# Lecture Notes: A Nanobody Interface on a Bacterial Cyclic Nucleotide-Binding Domain

The target was a cyclic nucleotide-binding domain-containing protein from Bacteria, and the binder was a nanobody, a single antibody domain that reaches its target mainly through three loops, CDR1 to CDR3. Every structure and every outcome below was computed by a model; none was measured in an experiment.

Target sequence: DDKVAFLSAHPIFREIDRDALTQLCQYAKTRKFRKGAVVFSKGDPGDRLLLVMSGTVKIGVSAASGRSTIFNLVAAGALFGEIAFLDGSARTADAVANTACEILTFDKRDFLPFMQSQPVLLMKFIELLCQRLRWV

Starting binder sequence: QVQLVESGGGLVQAGGSLRLSCAASGYDSEDYTMGWYRQAPGKERELVAGILWSLPRPYYADSVKGRFTISRDNAKNTVYLQMNSLKPEDTAVYYCAATNIFVPGKFYWGQGTQVTVSS

This is the structural model for those sequences.
């Protein structure tokens, strides 16, 4: 349906068999947020991976001195929350809806076994991490 | 290097139409989300419309739904915003933006094009 259509065209997920994506989507939850709503807070458990389906999200990081807040905008199509998700740490930043947005969430307990069963997805996550290292 | 050049802005009467273009270079469009943003004086820059290369689902802000259409010509590497039934509230500088879905938080912006809607 709508989630399966979105993932089957998505650059990270599109090489995965449609039957497998259908199973993944049974575990995925669509969350809607109005502008200004909190998606997650610093210190929260990092047990979910998030994918923006529409709109934008601000991710805020306060400097250690407390003098400034650094915000990254995350647009539709992007995955976020992957670091805490992968390494088991707590969230290190706040995520707040910058616009009204629709976000697809995956619980770690469902997504990790799925990812392990799909080597192509593992390779896409490695590519994601490598590209992020190059841009740091 | 990703470069974006907007064109098509101008002065138009309320009820009129304009078509904005964003010529893009220096990137593979498959991995980028493209969007149109606007900023009126004294206001925050806001997302107006967005399109992901492979996805059939463009995004529109509620304030422009039914009036604006985003589209893409991949052969020309150009994104368009067709703006119909323009209102004075649509007056703003319009910016094209691109962001790589693998590296969230990195946005590339055009220089902006002024749209002025007179009553």
């Amino acid at each position: 349906d709508d989630k399966v259509a979105f993932l089957s065209a998505h650059p990270i997920f599109r090489e995965i068999d449609r039957d497998a994506l259908t199973q993944l989507c049974q575990y995925a939850k669509t969350r809607k947020f109005r502008k200004g709503a909190v998606v997650f807070s610093k210190g929260d458990p990092g047990d979910r991976l998030l994918l923006v389906m529409s709109g934008t999200v601000k991710i805020g990081v306060s400097a250690a001195s407390g003098r400034s807040t650094i915000f990254n905008l995350v647009a539709a199509g992007a995955l976020f929350g992957e670091i805490a998700f992968l390494d088991g740490s707590a969230r290190t930043a706040d995520a707040v809806a910058n616009t009204a947005c629709e976000i697809l969430t995956f619980d770690k307990r469902d997504f990790l076994p799925f990812m392990q069963s799909q080597p192509v997805l593992l390779m896409k996550f490695i590519e994601l991490l490598c590209q992020r290292l190059r841009w740091v | 290097q990703v470069q974006l050049v907007e064109s098509g802005g101008g002065l138009v009467q309320a009820g009129g139409s304009l078509r904005l273009s964003c010529a893009a270079s220096g990137y593979d469009s498959e991995d980028y989300t493209m969007g149109w943003y606007r900023q009126a004086p004294g206001k925050e820059r806001e997302l107006v419309a967005g399109i992901l290369w492979s996805l059939p689902r463009p995004y529109y802000a509620d304030s422009v739904k039914g009036r604006f259409t985003i589209s893409r010509d991949n052969a020309k590497n150009t994104v368009y915003l067709q703006m119909n039934s323009l209102k004075p509230e649509d007056t703003a500088v319009y910016y094209c933006a691109a962001t790589n879905i693998f590296v969230p938080g990195k946005f590339y912006w055009g220089q902006g094009t002024q749209v002025t809607v007179s009553s």

Residues are counted from 1 along each chain as shown, not by an antibody numbering scheme.

## The site and the starting contacts

The target's site combined helices near both ends of the chain, including F6, A9, L128 and W135, with strands carrying M53, L73 and A76. Most of it was nonpolar, with charges at D2, R14, E102 and R132.

In the modelled starting complex, binder CDR1 offered E30, in a salt bridge with target R14, and T33, whose side chain hydrogen-bonded to the backbone of A76. In CDR2, L55 sat against F6 and A9, R57 formed salt bridges with D2 and E102, and Y59 covered S54 and G55. In CDR3, F102 lay among I12, E127, L128 and Q131, while F107 rested on L73.

Substitutions were tried in turn, each variant built on the best design so far, called the parent.

## CDR3 against helix and strand

The first variant combined Y59->L in CDR2 with F102->I in CDR3. In the parent, Y59 covered target S54 and G55, and F102 filled the pocket around I12, E127, L128 and Q131. What the pair did to predicted binding was weaken it, by a wide margin, so the parent stayed. Neither new side chain was placed with confidence. Both substitutions removed an aromatic ring, a plausible reason, but the pair could not say which mattered more.

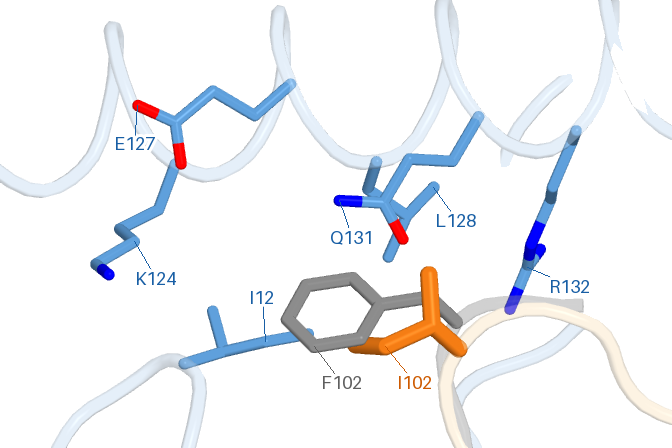
Close-up of F102->I, with the old side chain in gray, the new one in orange and target residues I12, K124, E127, L128, Q131 and R132 in blue. In every panel, a dashed line is a polar contact in that particular model; a bond that most other predictions lack is treated as absent in the text.

Next came D31->N in CDR1 with F107->K in CDR3. D31 had only a marginal contact with target P11, whereas F107 lay against L73. With both tried together, binding to the target dropped sharply, per the model, and the parent was kept. Again neither new residue had a trustworthy position. A charged lysine probably suited the nonpolar surface at L73 poorly, though D31->N could not be excluded as a contributor.

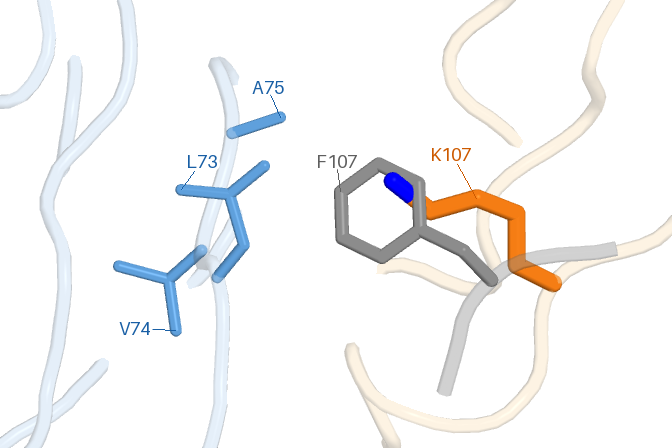
Close-up of F107->K, with target residues L73, V74 and A75.

P104->A and F107->W were then paired. P104 had contacted target V74 and R132, and F107 had contacted L73. This variant was thought to leave the binder just as able to bind the target, and the parent was unchanged. W107 stayed on L73, reached A75 and gained a side-chain hydrogen bond to the backbone of L73. A104 kept only light contact with N72 and R132, and the backbone hydrogen bond between binder G105 and L73 disappeared. Gains and losses may have offset each other.

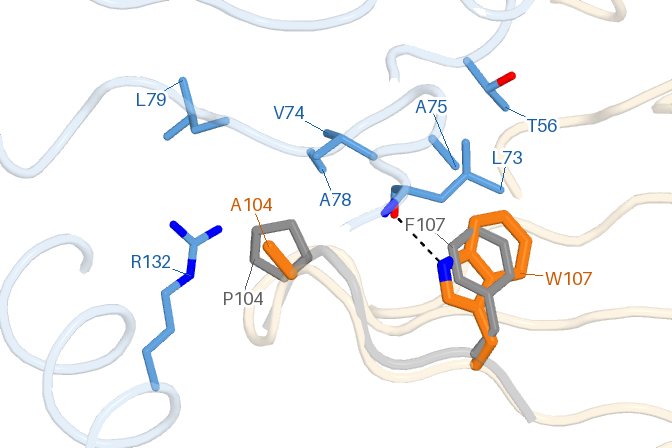
Close-up of P104->A with F107->W, with target residues T56, L73, V74, A75, A78, L79 and R132.

## CDR2 across the strands and toward the helix

Y59->L was now examined alone. The parent's tyrosine covered S54 and G55 of the target. With this substitution, the predicted affinity of the binder fell, and the parent remained. L59 touched S54 but no longer G55. Elsewhere, T33 lost its hydrogen bond to A76 and R57 its salt bridge with E102, while D31 gained one with R14. The smaller, non-aromatic side chain probably covered this surface less well.

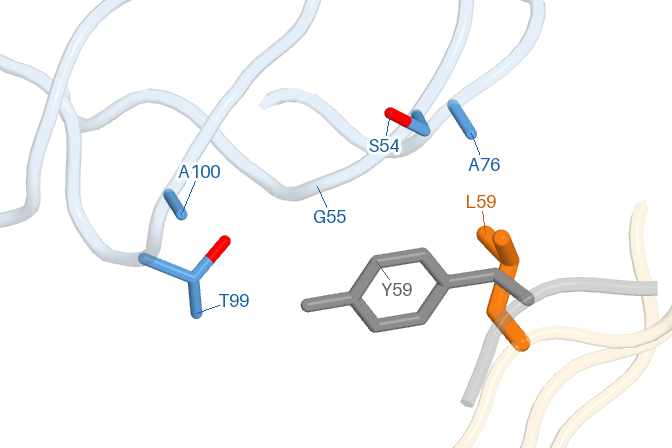
Close-up of Y59->L, with target residues S54, G55, A76, T99 and A100.

The following variant joined R57->W to Y59->V. R57 had bridged target D2 and E102 and leaned on M53; Y59 had covered S54 and G55. Ranked against the parent, the variant was predicted to be worse, and it was not adopted. W57 moved onto A5, and V59 made only faint contact with M53. New polar contacts from E30 and D31 to R14 appeared, but T33 lost its bond to A76 and G105 its bond to L73. Tryptophan carries no charge with which to answer D2 and E102, a likely part of the loss, though the two substitutions were not separated.

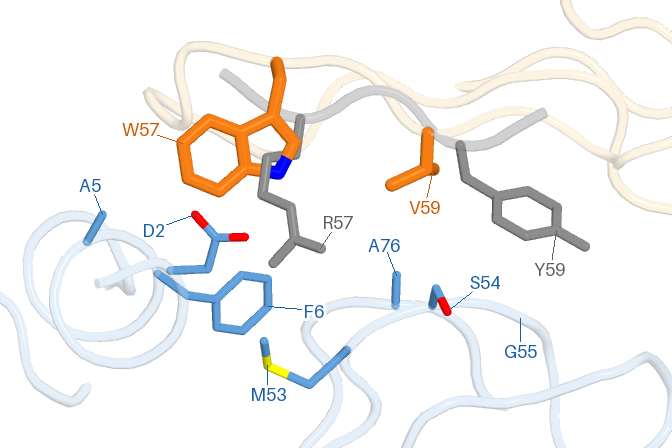
Close-up of R57->W with Y59->V, with target residues D2, A5, F6, M53, S54, G55 and A76.

L55->F in CDR2 came with N100->R in CDR3. L55 had rested on target F6 and A9, while N100 had only grazed Q131. The predicted verdict was neutral, so the parent stood. F55 kept both contacts and added A5; R100 hydrogen-bonded to Q131 and lay against W135. The contacts did not explain why these additions brought no predicted gain.

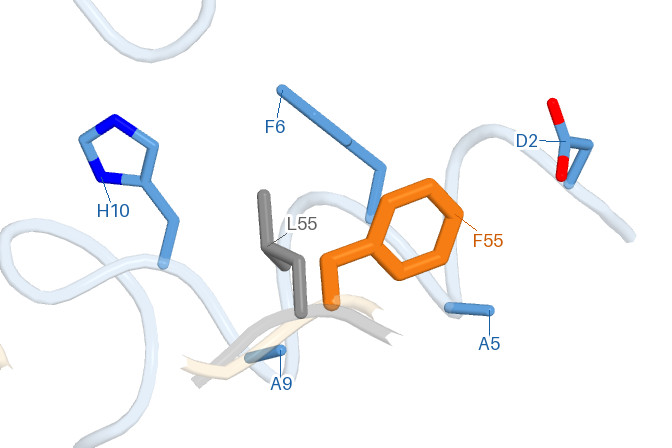
Close-up of L55->F, with target residues D2, A5, F6, A9 and H10.

## The end of CDR3 and the charged corner

Y108->Q replaced a tyrosine near the end of CDR3 that had only slight contact with target W135. What it did to predicted binding was leave it as it was, and the parent carried on. Q108 had no lasting contact with the target. Little had depended on this position, which probably explains the result.

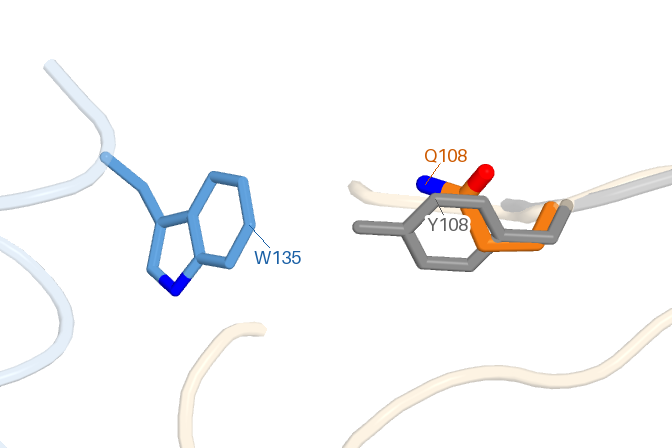
Close-up of Y108->Q, with target residue W135.

R57->Q was then coupled with F102->I. The arginine held its salt bridges with target D2 and E102 and its contact with M53; the phenylalanine sat among I12, E127, L128 and Q131. With the two tried together, binding dropped, per the model, and the parent was retained. Q57 found no steady partner. I102 still met I12, L128 and Q131, and its backbone hydrogen-bonded to R132, but its contact with E127 was gone. An uncharged glutamine could not replace the salt bridges, a probable cause, though the share due to F102->I stayed unknown.

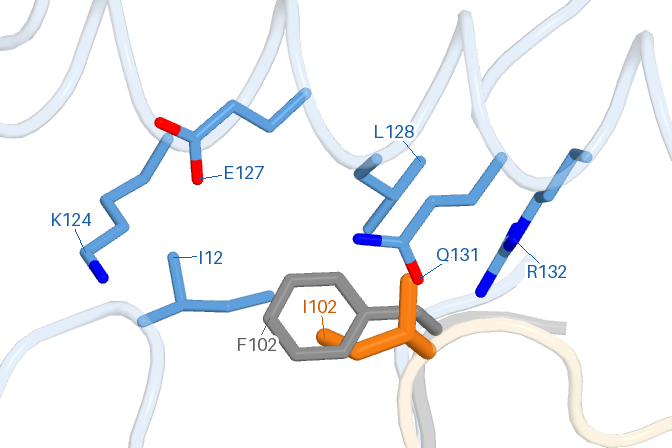
Close-up of F102->I in the variant that also carried R57->Q, with target residues I12, K124, E127, L128, Q131 and R132.

## CDR1, the F6 side and the L73 strand

T33->Y changed the CDR1 threonine whose side chain hydrogen-bonded to the backbone of target A76. The variant was thought to leave the binder just as able to bind the target, so the parent did not change. Y33 lost that hydrogen bond but lay against A75 and A76, while F102 lost its contact with E127. Broader nonpolar contact may have made up for the lost polar one.

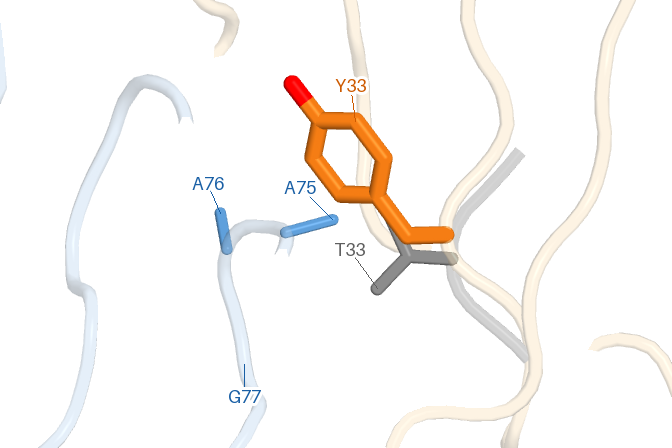
Close-up of T33->Y, with target residues A75, A76 and G77.

L52->I in CDR2 and F107->Y in CDR3 were combined next. L52 had only brushed target G77, and F107 had rested on L73. With both in place, the predicted affinity of the binder rose, and this variant became the new parent. I52 now met F6 and A76. Y107 stayed on L73 and added a side-chain hydrogen bond to its backbone. Tyrosine's pairing of an aromatic ring with a polar hydroxyl may have helped, but the credit could not be divided between the two.

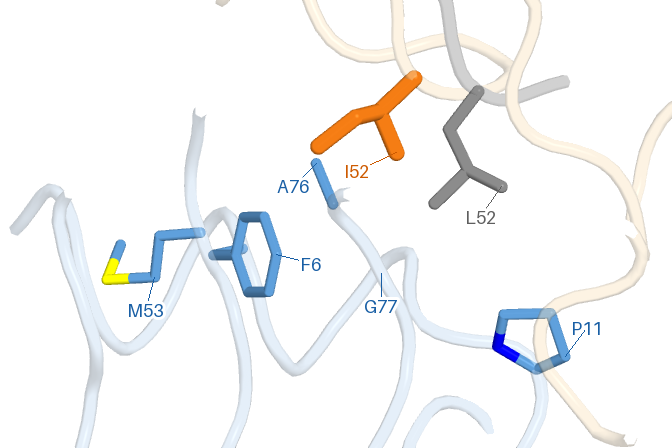
Close-up of L52->I, with target residues F6, P11, M53, A76 and G77.

On that parent, R57->L was joined with Y107->A. R57 bridged D2 and E102 and also touched F6 and M53; Y107 had both its contact and its hydrogen bond at L73. Set against the parent, the variant was predicted to be worse and was dropped. Neither L57 nor A107 held a steady target contact, and I52 lost F6. Leucine removed a charge and alanine most of a side chain, so both may have contributed.

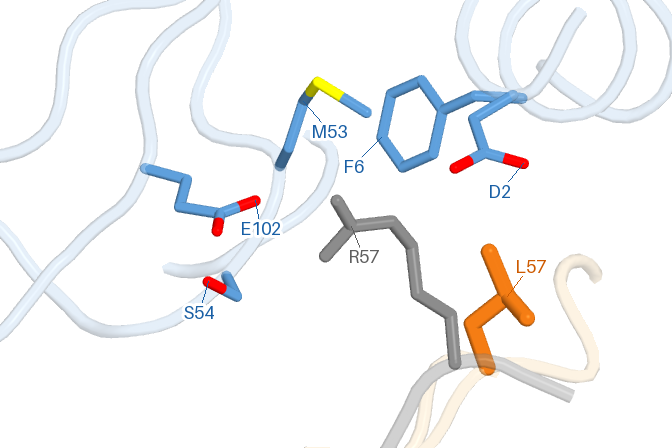
Close-up of R57->L, with target residues D2, F6, M53, S54 and E102.

D31->L then came with Y107->V. D31 had grazed target P11, and Y107 made the same two interactions with L73. The predicted verdict was neutral, and the parent was kept. L31 settled on P11, V107 kept nonpolar contact with L73 without the hydrogen bond, and T33 gained contact with A75. The added nonpolar contacts may have balanced the lost hydrogen bond.

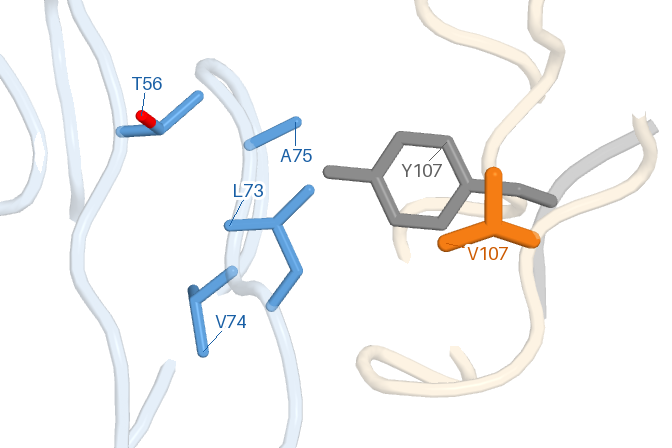
Close-up of Y107->V, with target residues T56, L73, V74 and A75.

## The CDR2 tip and the start of CDR3

L55->V shortened the CDR2 side chain resting on target F6 and A9. What it did to predicted binding was strengthen it, and the variant became the parent. V55 kept both contacts. Around it, S54 gained a side-chain hydrogen bond to the backbone of A9 and contact with P11, and I52 reached G77; L47 lost G55, and W53 lost A9 and H10. The smaller valine may have let its neighbors settle more favorably.

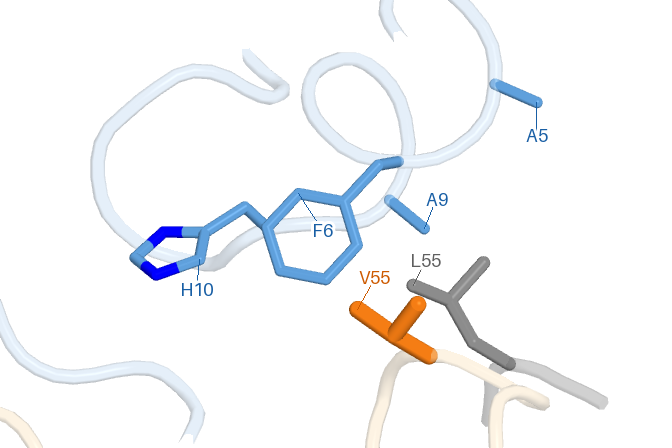
Close-up of L55->V, with target residues A5, F6, A9 and H10.

P56->G in CDR2 and I101->V in CDR3 followed. P56 had no steady target contact, while I101 touched P11 and G77. With both tried, binding rose, per the model, and the pair was carried forward. G56 still touched nothing, and V101 kept both of its partners. Y59 gained A76 and lost T99. These small shifts did not clearly explain the gain, nor did they show which substitution produced it.

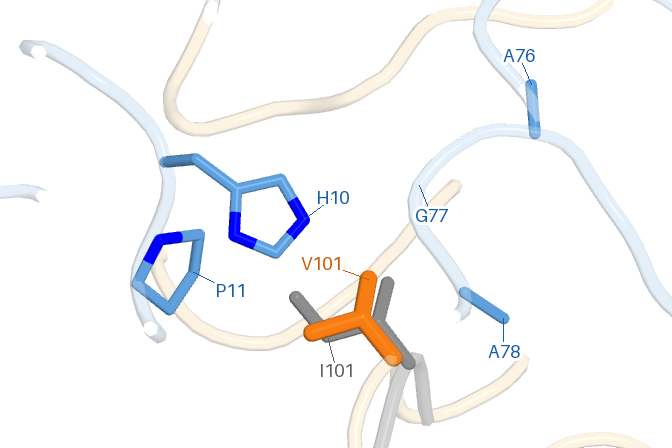
Close-up of I101->V, with target residues H10, P11, A76, G77 and A78.

## CDR3 along the C-terminal helix

F102->E tested the CDR3 phenylalanine by itself. In the parent its side chain lay against target P11, I12, K124, E127, L128 and Q131, and its backbone hydrogen-bonded to R132. The variant was thought to leave the binder less able to bind the target, and the parent stayed. E102 kept I12 and the backbone bond and gained a hydrogen bond to Q131, but lost the other nonpolar contacts. A charged side chain was probably a poor match for this largely nonpolar pocket.

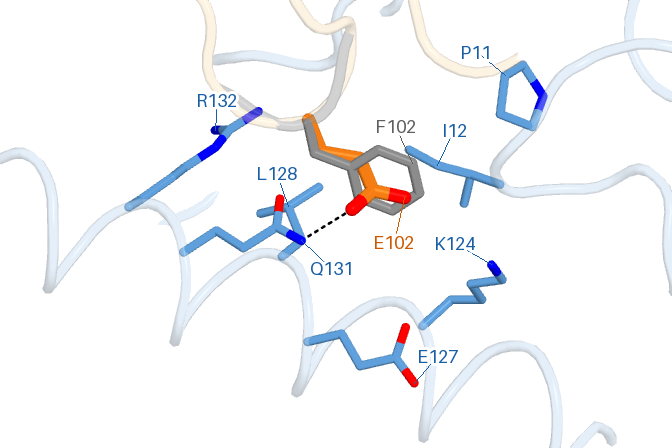
Close-up of F102->E, with target residues P11, I12, K124, E127, L128, Q131 and R132.

V103->I enlarged a CDR3 side chain that touched target Q131 and W135. With this substitution, predicted affinity stayed where it was, and the parent was retained. I103 met the same two residues, so the slightly larger side chain apparently added little.

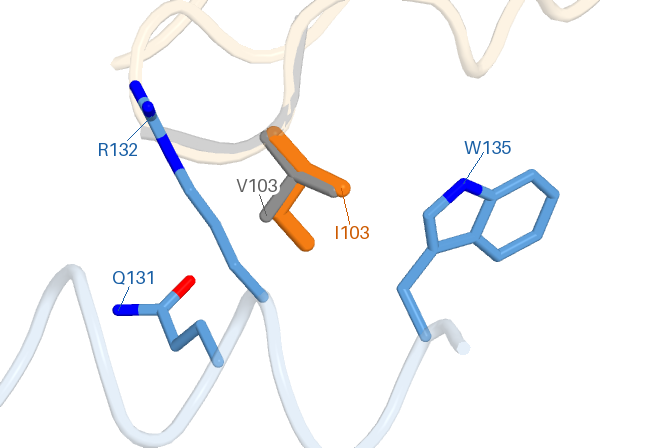
Close-up of V103->I, with target residues Q131, R132 and W135.

## The overall best design

The best design carried L52->I, L55->V, P56->G, I101->V and F107->Y, and was predicted to bind far better than the starting binder.

Final binder sequence: QVQLVESGGGLVQAGGSLRLSCAASGYDSEDYTMGWYRQAPGKERELVAGIIWSVGRPYYADSVKGRFTISRDNAKNTVYLQMNSLKPEDTAVYYCAATNVFVPGKYYWGQGTQVTVSS

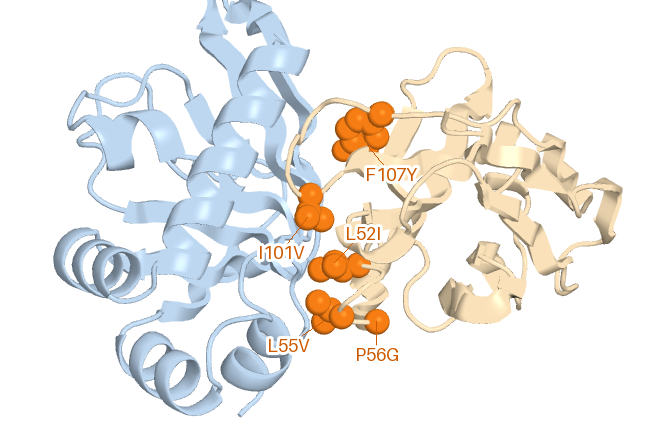
The whole final complex, with the target in pale blue, the binder in pale orange and the side chains that differ from the start as orange spheres.

## What this target wants from a binder

The predictions favored a large aromatic at 102, set among I12, L128 and their neighbors. Glutamate there was predicted to be worse on its own, and isoleucine appeared only in losing pairs. They also favored tyrosine at 59, over S54 and G55: leucine alone was predicted to cost affinity, and valine fared no better in a pair.

Position 57 wanted a positive charge facing D2 and E102. Tryptophan, glutamine and leucine all accompanied predicted losses, though always beside a second substitution.

At 107, the L73 strand suited a nonpolar or aromatic side chain, and tyrosine could add a hydrogen bond. Tryptophan and valine held even in their pairs, while lysine and alanine appeared in losing ones; a charge or a bare stub there is best avoided.

Near F6 and A9, a compact valine at 55 was the clearest single gain, and phenylalanine brought none in its pair. Isoleucine at 52 and valine at 101 fitted their surroundings, but their separate worth was not shown. Positions 33, 103 and 108 tolerated the single changes tried. The salt bridge from E30 to R14 and the contact of K106 with W135 were never tested by substitution, so their importance remained open.